The target is a DUF1811 family protein from *Salibacterium salarium*.

Target sequence: MKKKYSEMTEHELWEEIAYLNEKSKKAEQLGMVSEFAVYEQKRVMAEAYMLNPDDFMAGQRYSIKQEAGTFFVKYYNGIFAWGFREQSDKLEALPISLLETIRPSSI

Starting binder, a 74-residue minibinder: SEEVVNAMLDLFDEMKEPGPDAPLVINASDVKDPSDGEVFVAKNEDEMKSAAKKIVKSNLSFTVTLRPDDFDLQ

Computed backbone of the complex, before any changes:
Amino acid sequence: MKKKYSEMTEHELWEEIAYLNEKSKKAEQLGMVSEFAVYEQKRVMAEAYMLNPDDFMAGQRYSIKQEAGTFFVKYYNGIFAWGFREQSDKLEALPISLLETIRPSSI
Amino acid sequence: SEEVVNAMLDLFDEMKEPGPDAPLVINASDVKDPSDGEVFVAKNEDEMKSAAKKIVKSNLSFTVTLRPDDFDLQ
Repeated sequence: MKKKYSEMTEHELWEEIAYLNEKSKKAEQLGMVSEFAVYEQKRVMAEAYMLNPDDFMAGQRYSIKQEAGTFFVKYYNGIFAWGFREQSDKLEALPISLLETIRPSSI
Repeated sequence: SEEVVNAMLDLFDEMKEPGPDAPLVINASDVKDPSDGEVFVAKNEDEMKSAAKKIVKSNLSFTVTLRPDDFDLQ
């Protein structure tokens, strides 16, 4: 029986994240691209449940980890920030673990 | 392998757990040719399993998202 990340304690999530990091490194070393992508994305999901949603604000723009561009958040639903990437009118969801505070623009 | 396919299906389930009732959009590509990717729209468990098996068999890189506005689901 598989326990959902939403049902895990902080200790269980920490153990899952450690496990996923180990599997990810092994998959990368072996050239198993699909497997690497699975474990990396599962880690992002688990990390989102370790965060406090109150640390994030709707109507705010954030940087996206490990990629160029920013994300404008319209609203939150669970561990997902719903909003728009730069120059996009397509509503999409990103786990909050991918959002980083950016410095205020001087322009 | 079956273990990796099952892990991918678990990821898909986690993506849908707290989200809206929307299909998954899975963008898959060969790392050697990332511009020539394939998009899977998975509306049910059979479609999710089919996409996962194909991705693993071909050792593709992929991302999965929830994009209601991109779905033609009626």

Every structure and every effect described here was computed; none was measured in a binding experiment.

The first design carried p.Glu14Gln + p.Gly19Phe + p.Asn59Met + p.Asp70Ser. In the starting binder, Glu14 on helix 1 packed against the target's Tyr5 and hydrogen-bonded to its backbone. Gly19, in a loop, lay lightly against the target's Asn77 and Phe80. Asn59, in another loop, hydrogen-bonded to the backbone of the target's Gly31, Val33 and Ser34, and Asp70 formed a salt bridge with the target's Lys90. Together the changes were computed to be roughly neutral, so the starting binder remained the best design so far. Gln14 kept its bond to Tyr5 and added one to the backbone of Lys3, and Phe19 packed on Asn77 and Phe80. Met59 lost its hydrogen bonds and Ser70 its salt bridge, so gains and losses may have offset each other.

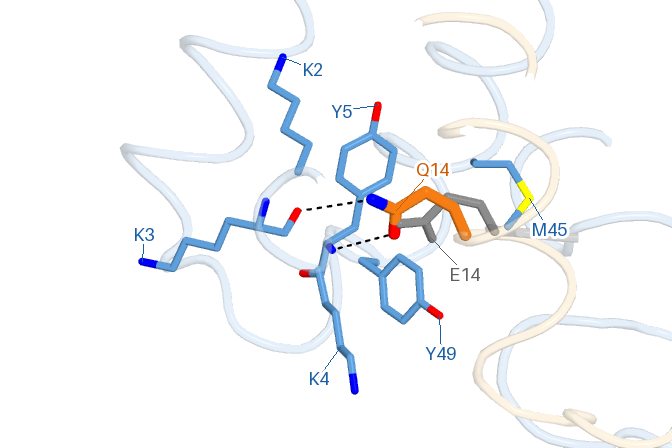
Close-up of p.Glu14Gln with the target's Lys2, Lys3, Lys4, Tyr5, Met45 and Tyr49; the old side chain is gray, the new one orange and the target's residues blue. In every panel, a dashed line is a polar contact in that particular model; the text follows the consensus of the predictions, so the two can differ.

The next design combined p.Ala7Ile + p.Val56Leu, again on the starting binder. Ala7, on helix 1, lightly touched the target's Val38, Tyr39 and Lys42; Val56, on helix 2, grazed Ser34. The pair was predicted neither to stabilize nor to destabilize the complex appreciably, and the starting binder was kept. Ile7 did pack more fully on the same three target residues, as its larger side chain would allow, but the added contact brought no clear predicted gain.

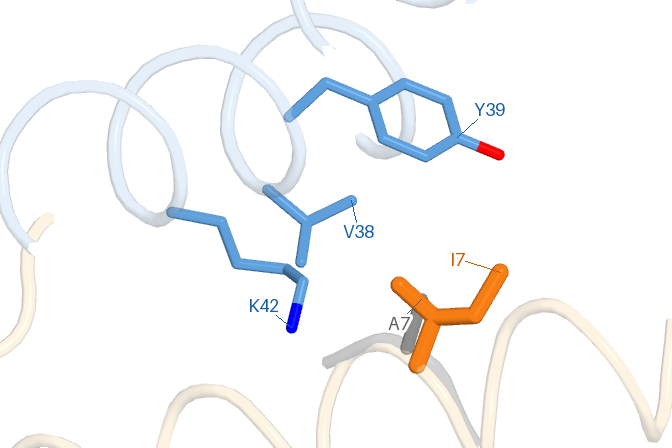
Close-up of p.Ala7Ile with the target's Val38, Tyr39 and Lys42.

p.Met8Val + p.Leu60Thr came next. Met8, on helix 1, packed on the target's Val38, while the backbone of Leu60, in a loop, hydrogen-bonded to Ser34. This design was expected to hurt binding, and it was set aside. Val8 still packed on Val38, but Thr60 kept only light contact with Val33 and Ser34. The lost backbone bond may have contributed, though the two changes were not separated.

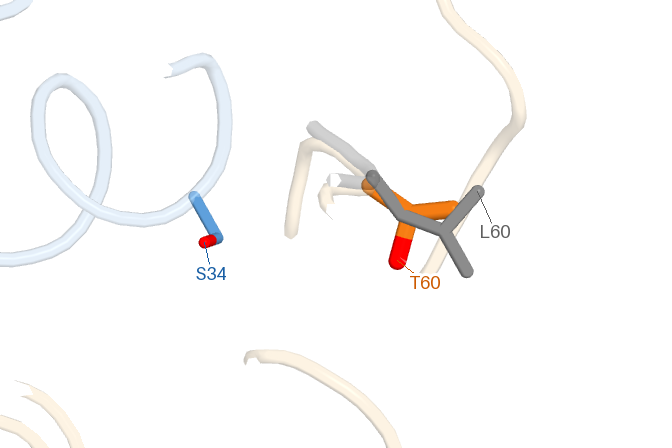
Close-up of p.Leu60Thr with the target's Ser34.

The starting binder then received p.Val4Lys + p.Ile55Tyr + p.Phe62Val + p.Asp69Phe. Val4, on helix 1, packed on the target's Glu35, and the backbone of Ile55, on helix 2, bonded to Ser34. Phe62, on strand 3, packed on Ala37 and Val38 and made a backbone hydrogen bond to Gln41; Asp69 only brushed Leu91. The combination was predicted to destabilize the complex strongly, leaving the starting binder in place. The modelled position of this variant was too uncertain to read contacts from, so the cause stays open.

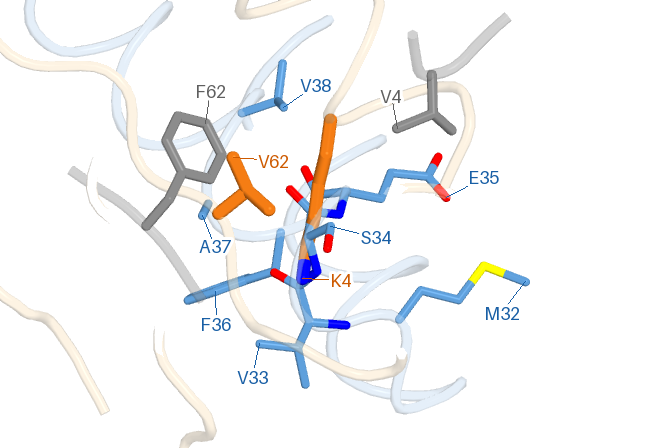
Close-up of p.Phe62Val and p.Val4Lys, with the variant laid onto the earlier design's pose, near the target's Met32, Val33, Ser34, Glu35, Phe36, Ala37 and Val38.

Another set joined p.Val4Ile + p.Glu14Gln + p.Phe62Gly + p.Asp70Gln. The four original residues touched Glu35, Tyr5, the Ala37–Val38 patch with Gln41, and Lys90 of the target, respectively. The set was computed to be highly unfavorable, and the starting binder stood. Ile4 packed on both Glu35 and Tyr39, and Gln14 bonded to the backbone of Lys3 and Tyr5. Gly62, however, kept only its backbone bond to Gln41, and Gln70 no longer held Lys90. Loss of the large aromatic side chain at position 62 is a plausible cause, but not an isolated one.

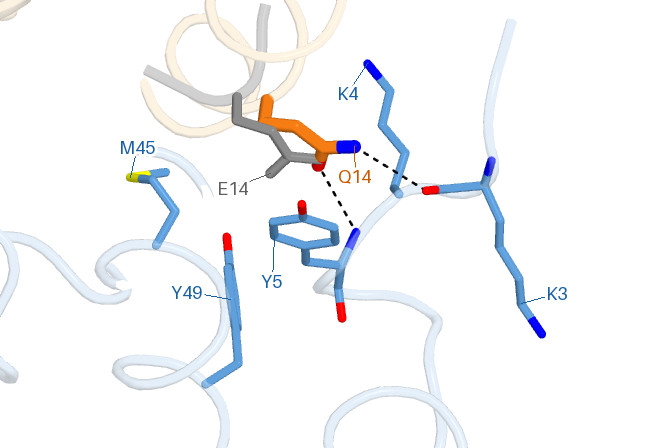
Close-up of p.Glu14Gln with the target's Lys3, Lys4, Tyr5, Met45 and Tyr49.

The following design paired p.Leu11Tyr + p.Glu14Gly on helix 1. Leu11 packed on the target's Gln41 and Lys42, and Glu14 on Tyr5. The pair was expected to hurt binding badly, so neither change was carried forward. The whole binder shifted in the model: Tyr11 now packed on Met45 and Phe80, Gly14 bonded backbone to backbone with Ile79, and the packing of Val4 on Glu35 and Met8 on Val38 disappeared. The bulkier Tyr11 may not have fitted the original arrangement.

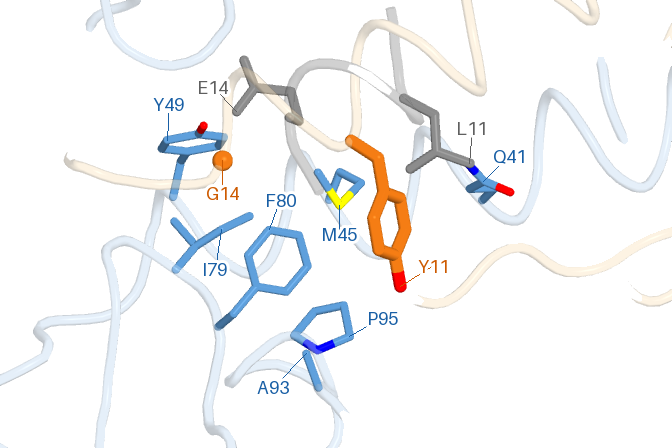
Close-up of p.Leu11Tyr and p.Glu14Gly, with the old binder laid onto the new pose, near the target's Gln41, Met45, Tyr49, Ile79, Phe80, Ala93 and Pro95.

Next came p.Met8Ile + p.Glu14Gly + p.Leu60Phe + p.Val64Thr. Met8 packed on the target's Val38, Glu14 held Tyr5, and the backbones of Leu60 and strand 3's Val64 bonded to Ser34 and Gln41. A strong destabilization of the complex was predicted, and the starting binder was retained. Without a reliable modelled pose, no contact can be blamed.

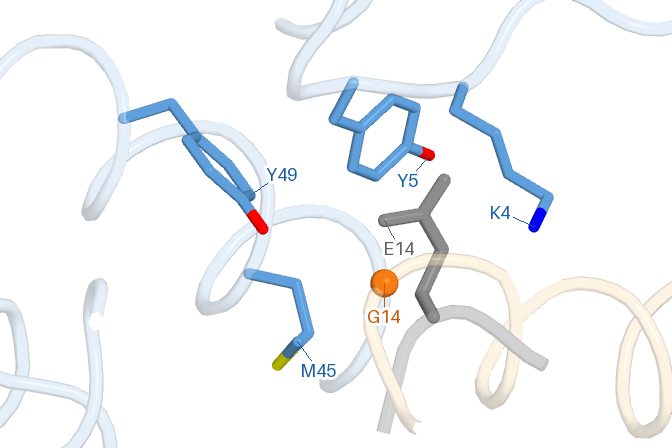
Close-up of p.Glu14Gly, with the variant laid onto the earlier design's pose, near the target's Lys4, Tyr5, Met45 and Tyr49.

A further design held p.Glu3Met + p.Ala7Gly + p.Leu11Trp + p.Asp70Asn. Glu3, at the start of helix 1, formed a salt bridge with the target's Lys23, and Asp70 formed one with Lys90; Ala7 lightly touched Val38, Tyr39 and Lys42, while Leu11 packed on Gln41 and Lys42. The group was computed to be very unfavorable and was dropped. Here too the predicted placement was unreliable. Two of the changes removed a negative charge that had faced a lysine, which may have mattered.

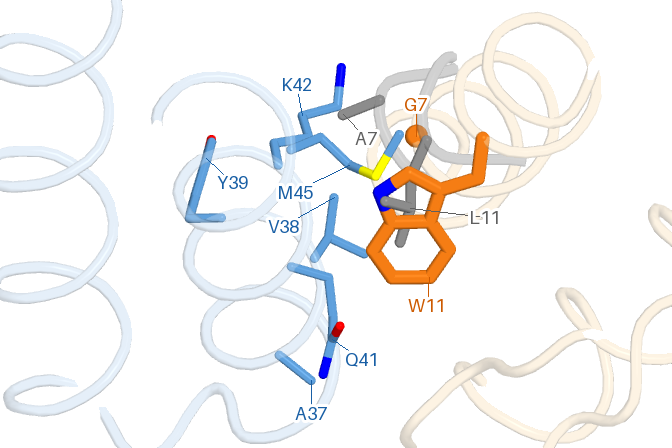
Close-up of p.Leu11Trp and p.Ala7Gly with the target's Ala37, Val38, Tyr39, Gln41, Lys42 and Met45.

Still on the starting binder, p.Gly19His + p.Asn27Arg + p.Asn59Gly + p.Arg67Ala were then combined. Gly19 had little contact with the target's Asn77 and Phe80, and Asn27, on strand 1, had no steady contact. Asn59 bonded to the backbone of Gly31, Val33 and Ser34, while Arg67 grazed Leu91 and Glu92. This design was predicted to stabilize the complex, and it became the best design so far, with all four changes carried forward. His19 packed on Asn77 and Phe80 and bonded to the backbone of Asn77. Arg27 formed a salt bridge with Glu92, despite lying near the like-charged Arg85. Gly59 gave up its hydrogen bonds. The new pairing of opposite charges at position 27 probably helped, though the four changes were not tested apart.

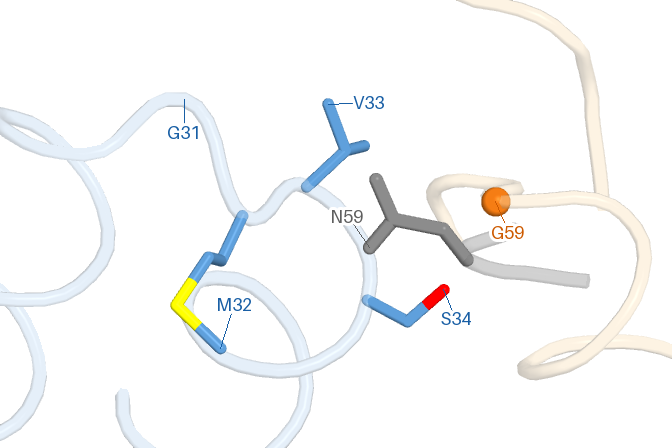
Close-up of p.Asn59Gly with the target's Gly31, Met32, Val33 and Ser34.

On this new best design, p.Ala7Trp + p.Ile55Lys + p.Leu60Asn + p.Asp72Tyr were tried. Ala7 now packed on the target's Val38 and Tyr39, the backbones of Ile55 and Leu60 both bonded to Ser34, and Asp72, near the chain's end, had no steady contact. The changes were expected to hurt binding severely and were not kept. Trp7 packed on the same two residues, but both backbone bonds to Ser34 were gone, as were the salt bridges from Glu3 to Lys23 and from Asp10 to Lys42. These combined losses may explain the result.

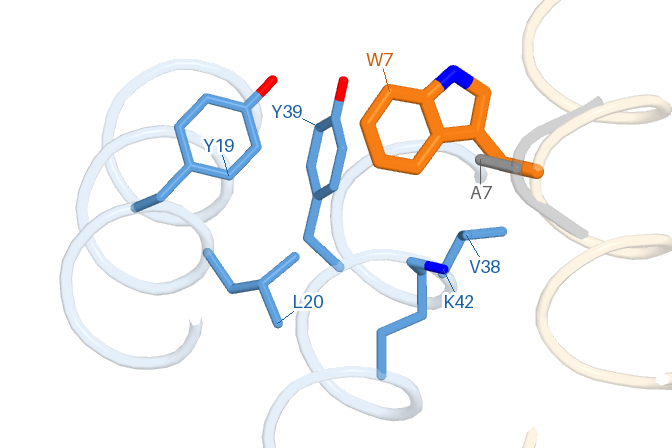
Close-up of p.Ala7Trp with the target's Tyr19, Leu20, Val38, Tyr39 and Lys42.

p.Thr63Glu + p.Pro68Arg followed. Thr63, on strand 3, lightly touched the target's Gln41, Glu67 and Arg85; Pro68, in the next loop, packed on Trp82 and Leu91. The pair made little predicted difference, and the best design so far was unchanged. Glu63 formed a salt bridge with Arg85 but sat near the like-charged Glu67, and Arg68 kept Leu91 while losing Trp82. The attraction and repulsion at position 63 may have partly cancelled.

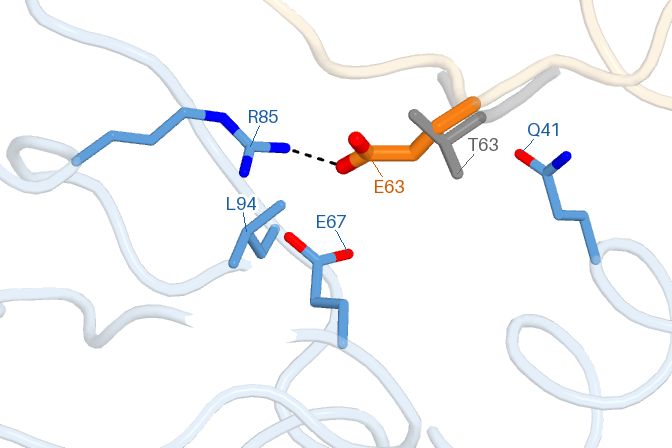
Close-up of p.Thr63Glu with the target's Gln41, Glu67, Arg85 and Leu94.

Two helix 1 positions were then changed together, p.Ala7Glu + p.Glu14Gln. Ala7 packed on the target's Val38 and Tyr39; Glu14 packed on Lys4 and Tyr5 and bonded to the backbone of Tyr5. The pair was computed to be favorable, and both changes joined the best design so far. Glu7 kept Tyr39 and formed a salt bridge with Lys42. Gln14 packed on Met1 and Tyr5 and bonded to the backbone of Lys3 and Tyr5. A negative side chain facing Lys42 is a likely part of the gain, although Gln14 arrived with it.

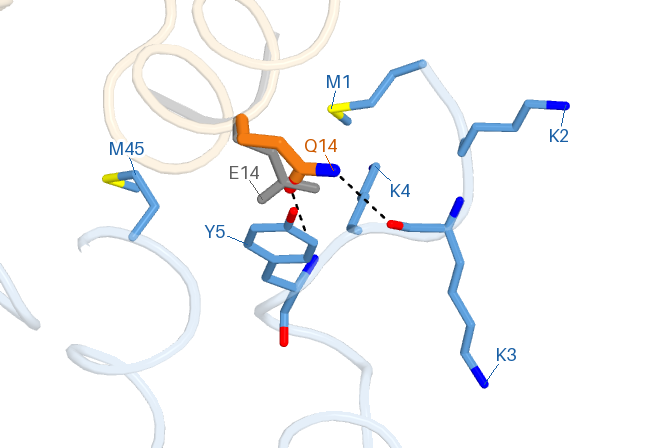
Close-up of p.Glu14Gln with the target's Met1, Lys2, Lys3, Lys4, Tyr5 and Met45.

Built on that design, the next carried p.Met15Ile + p.Arg27Asp + p.Thr63Gln + p.Thr65Trp. Met15, on helix 1, packed on the target's Met45 and Phe80, and Arg27 held Glu92. Thr63 made only light contacts, while Thr65, on strand 3, bonded to Glu92 and packed on Glu92, Ala93 and Leu94. The set was predicted to be strongly destabilizing, and the best design so far stayed. Ile15 lost Phe80, Trp65 kept its bond but not its packing, and Asp27 had no steady contact. Aspartate shares the negative charge of Glu92, so it could not replace arginine's salt bridge.

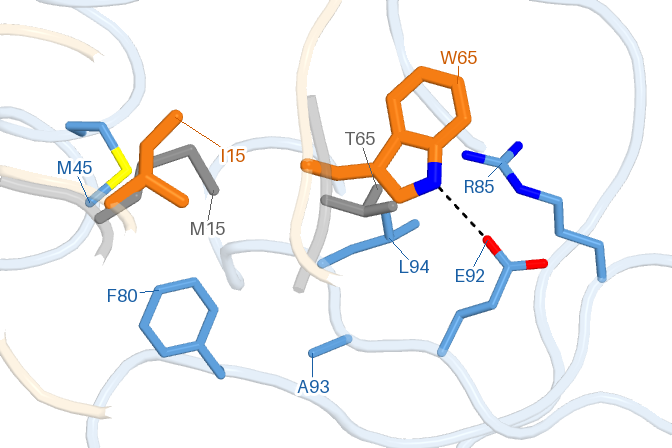
Close-up of p.Thr65Trp and p.Met15Ile with the target's Met45, Phe80, Arg85, Glu92, Ala93 and Leu94.

Then came p.Glu7Tyr + p.Asp13Asn + p.Gln14Met + p.Thr63Ala. Glu7 bridged to the target's Lys42 and packed on Tyr39, Asp13 packed on Met1, Gln14 held Met1, Lys3 and Tyr5, and Thr63 lightly touched Gln41, Glu67 and Arg85. The result was computed to be much less favorable, and the earlier residues were kept. Tyr7 packed on Val38 and Tyr39 and Met14 on Tyr5, Lys42 and Met45, but Asn13 had no steady contact. Uncharged Tyr7 could not keep the salt bridge to Lys42, one likely loss among several.

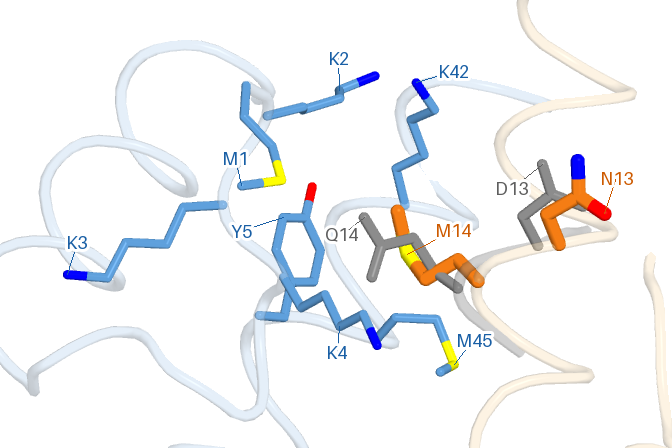
Close-up of p.Gln14Met and p.Asp13Asn with the target's Met1, Lys2, Lys3, Lys4, Tyr5, Lys42 and Met45.

A smaller set, p.His19Thr + p.Arg27Lys, returned to two positions altered earlier. His19 packed on the target's Asn77 and Phe80, and Arg27 bridged to Glu92. The pair was expected to hurt, and His19 and Arg27 were retained. Thr19 only skimmed Asn77 and Trp82, and Lys27, though still positive, had no steady contact. Threonine's smaller side chain probably offers less packing surface than histidine's.

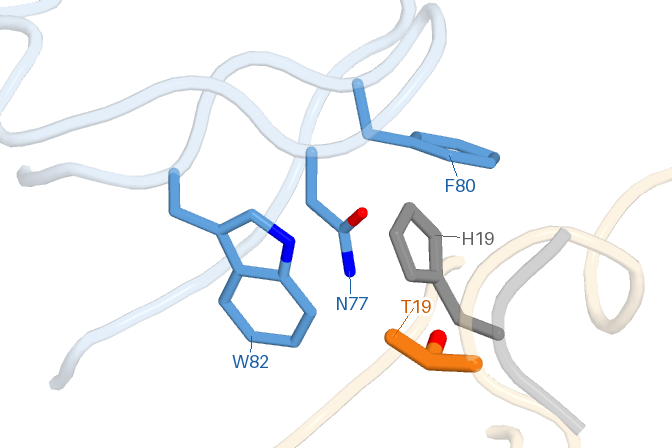
Close-up of p.His19Thr with the target's Asn77, Phe80 and Trp82.

The best design so far was next given p.Asp13Lys + p.Gln14Tyr + p.Phe62Met + p.Val64Thr. Asp13 packed on the target's Met1; Gln14 packed on Met1 and Tyr5 and bonded to the backbone of Lys3 and Tyr5. Phe62 packed on Ala37, Val38 and Gln41, and Val64 lightly touched Gln41. The combination was predicted to destabilize the complex, and none of it was adopted. Met62 kept its packing and Thr64 gained hydrogen bonds to Gln41, but Lys13 had no steady contact and Tyr14 packed only on Tyr5. The loss of Gln14's polar contacts may have outweighed those gains.

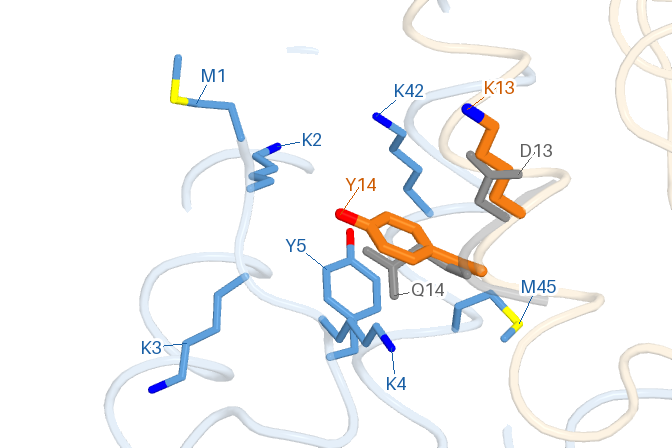
Close-up of p.Gln14Tyr and p.Asp13Lys with the target's Met1, Lys2, Lys3, Lys4, Tyr5, Lys42 and Met45.

The best design overall was therefore the starting binder with p.Ala7Glu + p.Glu14Gln + p.Gly19His + p.Asn27Arg + p.Asn59Gly + p.Arg67Ala. It was predicted to stabilize the complex strongly relative to the start.

Best design overall: SEEVVNEMLDLFDQMKEPHPDAPLVIRASDVKDPSDGEVFVAKNEDEMKSAAKKIVKSGLSFTVTLAPDDFDLQ

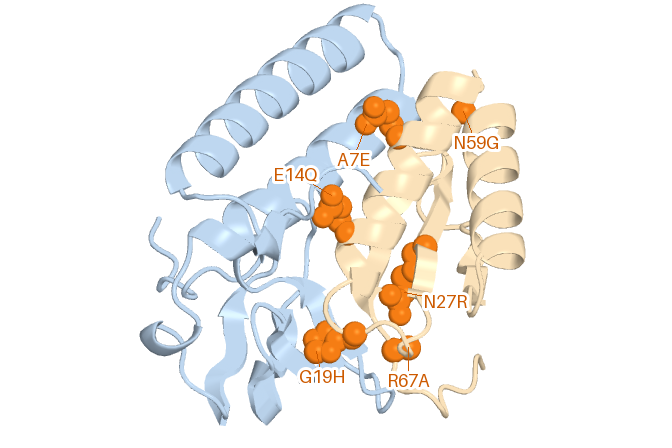
The whole final complex, with the target in pale blue, the binder in pale orange, and the side chains that differ from the start as orange spheres.

The predictions favored a binder that meets this target with a mixed helix and a mostly nonpolar strand. On helix 1, they favored medium-sized nonpolar residues at positions 4, 8, 11 and 15, facing the target's Glu35, Val38, Gln41, Lys42, Met45 and Phe80; the aromatic replacements tried at position 11 came only in poor combinations. Position 7 suited a glutamate that can reach Lys42, since isoleucine there brought no clear gain and tyrosine or tryptophan appeared only in designs predicted to be much worse. Position 14 suited a polar side chain able to bond to the target's backbone at Lys3 and Tyr5. Glutamine's own effect remains unproven, because it appeared in neutral, poor and improved sets. Elsewhere, the predictions favored histidine at 19 against Asn77 and Phe80, arginine at 27 against Glu92, and phenylalanine at 62 against Ala37 and Val38. They also favored leaving Ile55 and Leu60 alone, where the backbone meets Ser34. What to avoid is a negative charge facing Glu92, the loss of the aromatic ring at 62, and bulk added to helix 1 for its own sake. Because every design combined changes, each of these remains a predicted tendency, best checked one substitution at a time.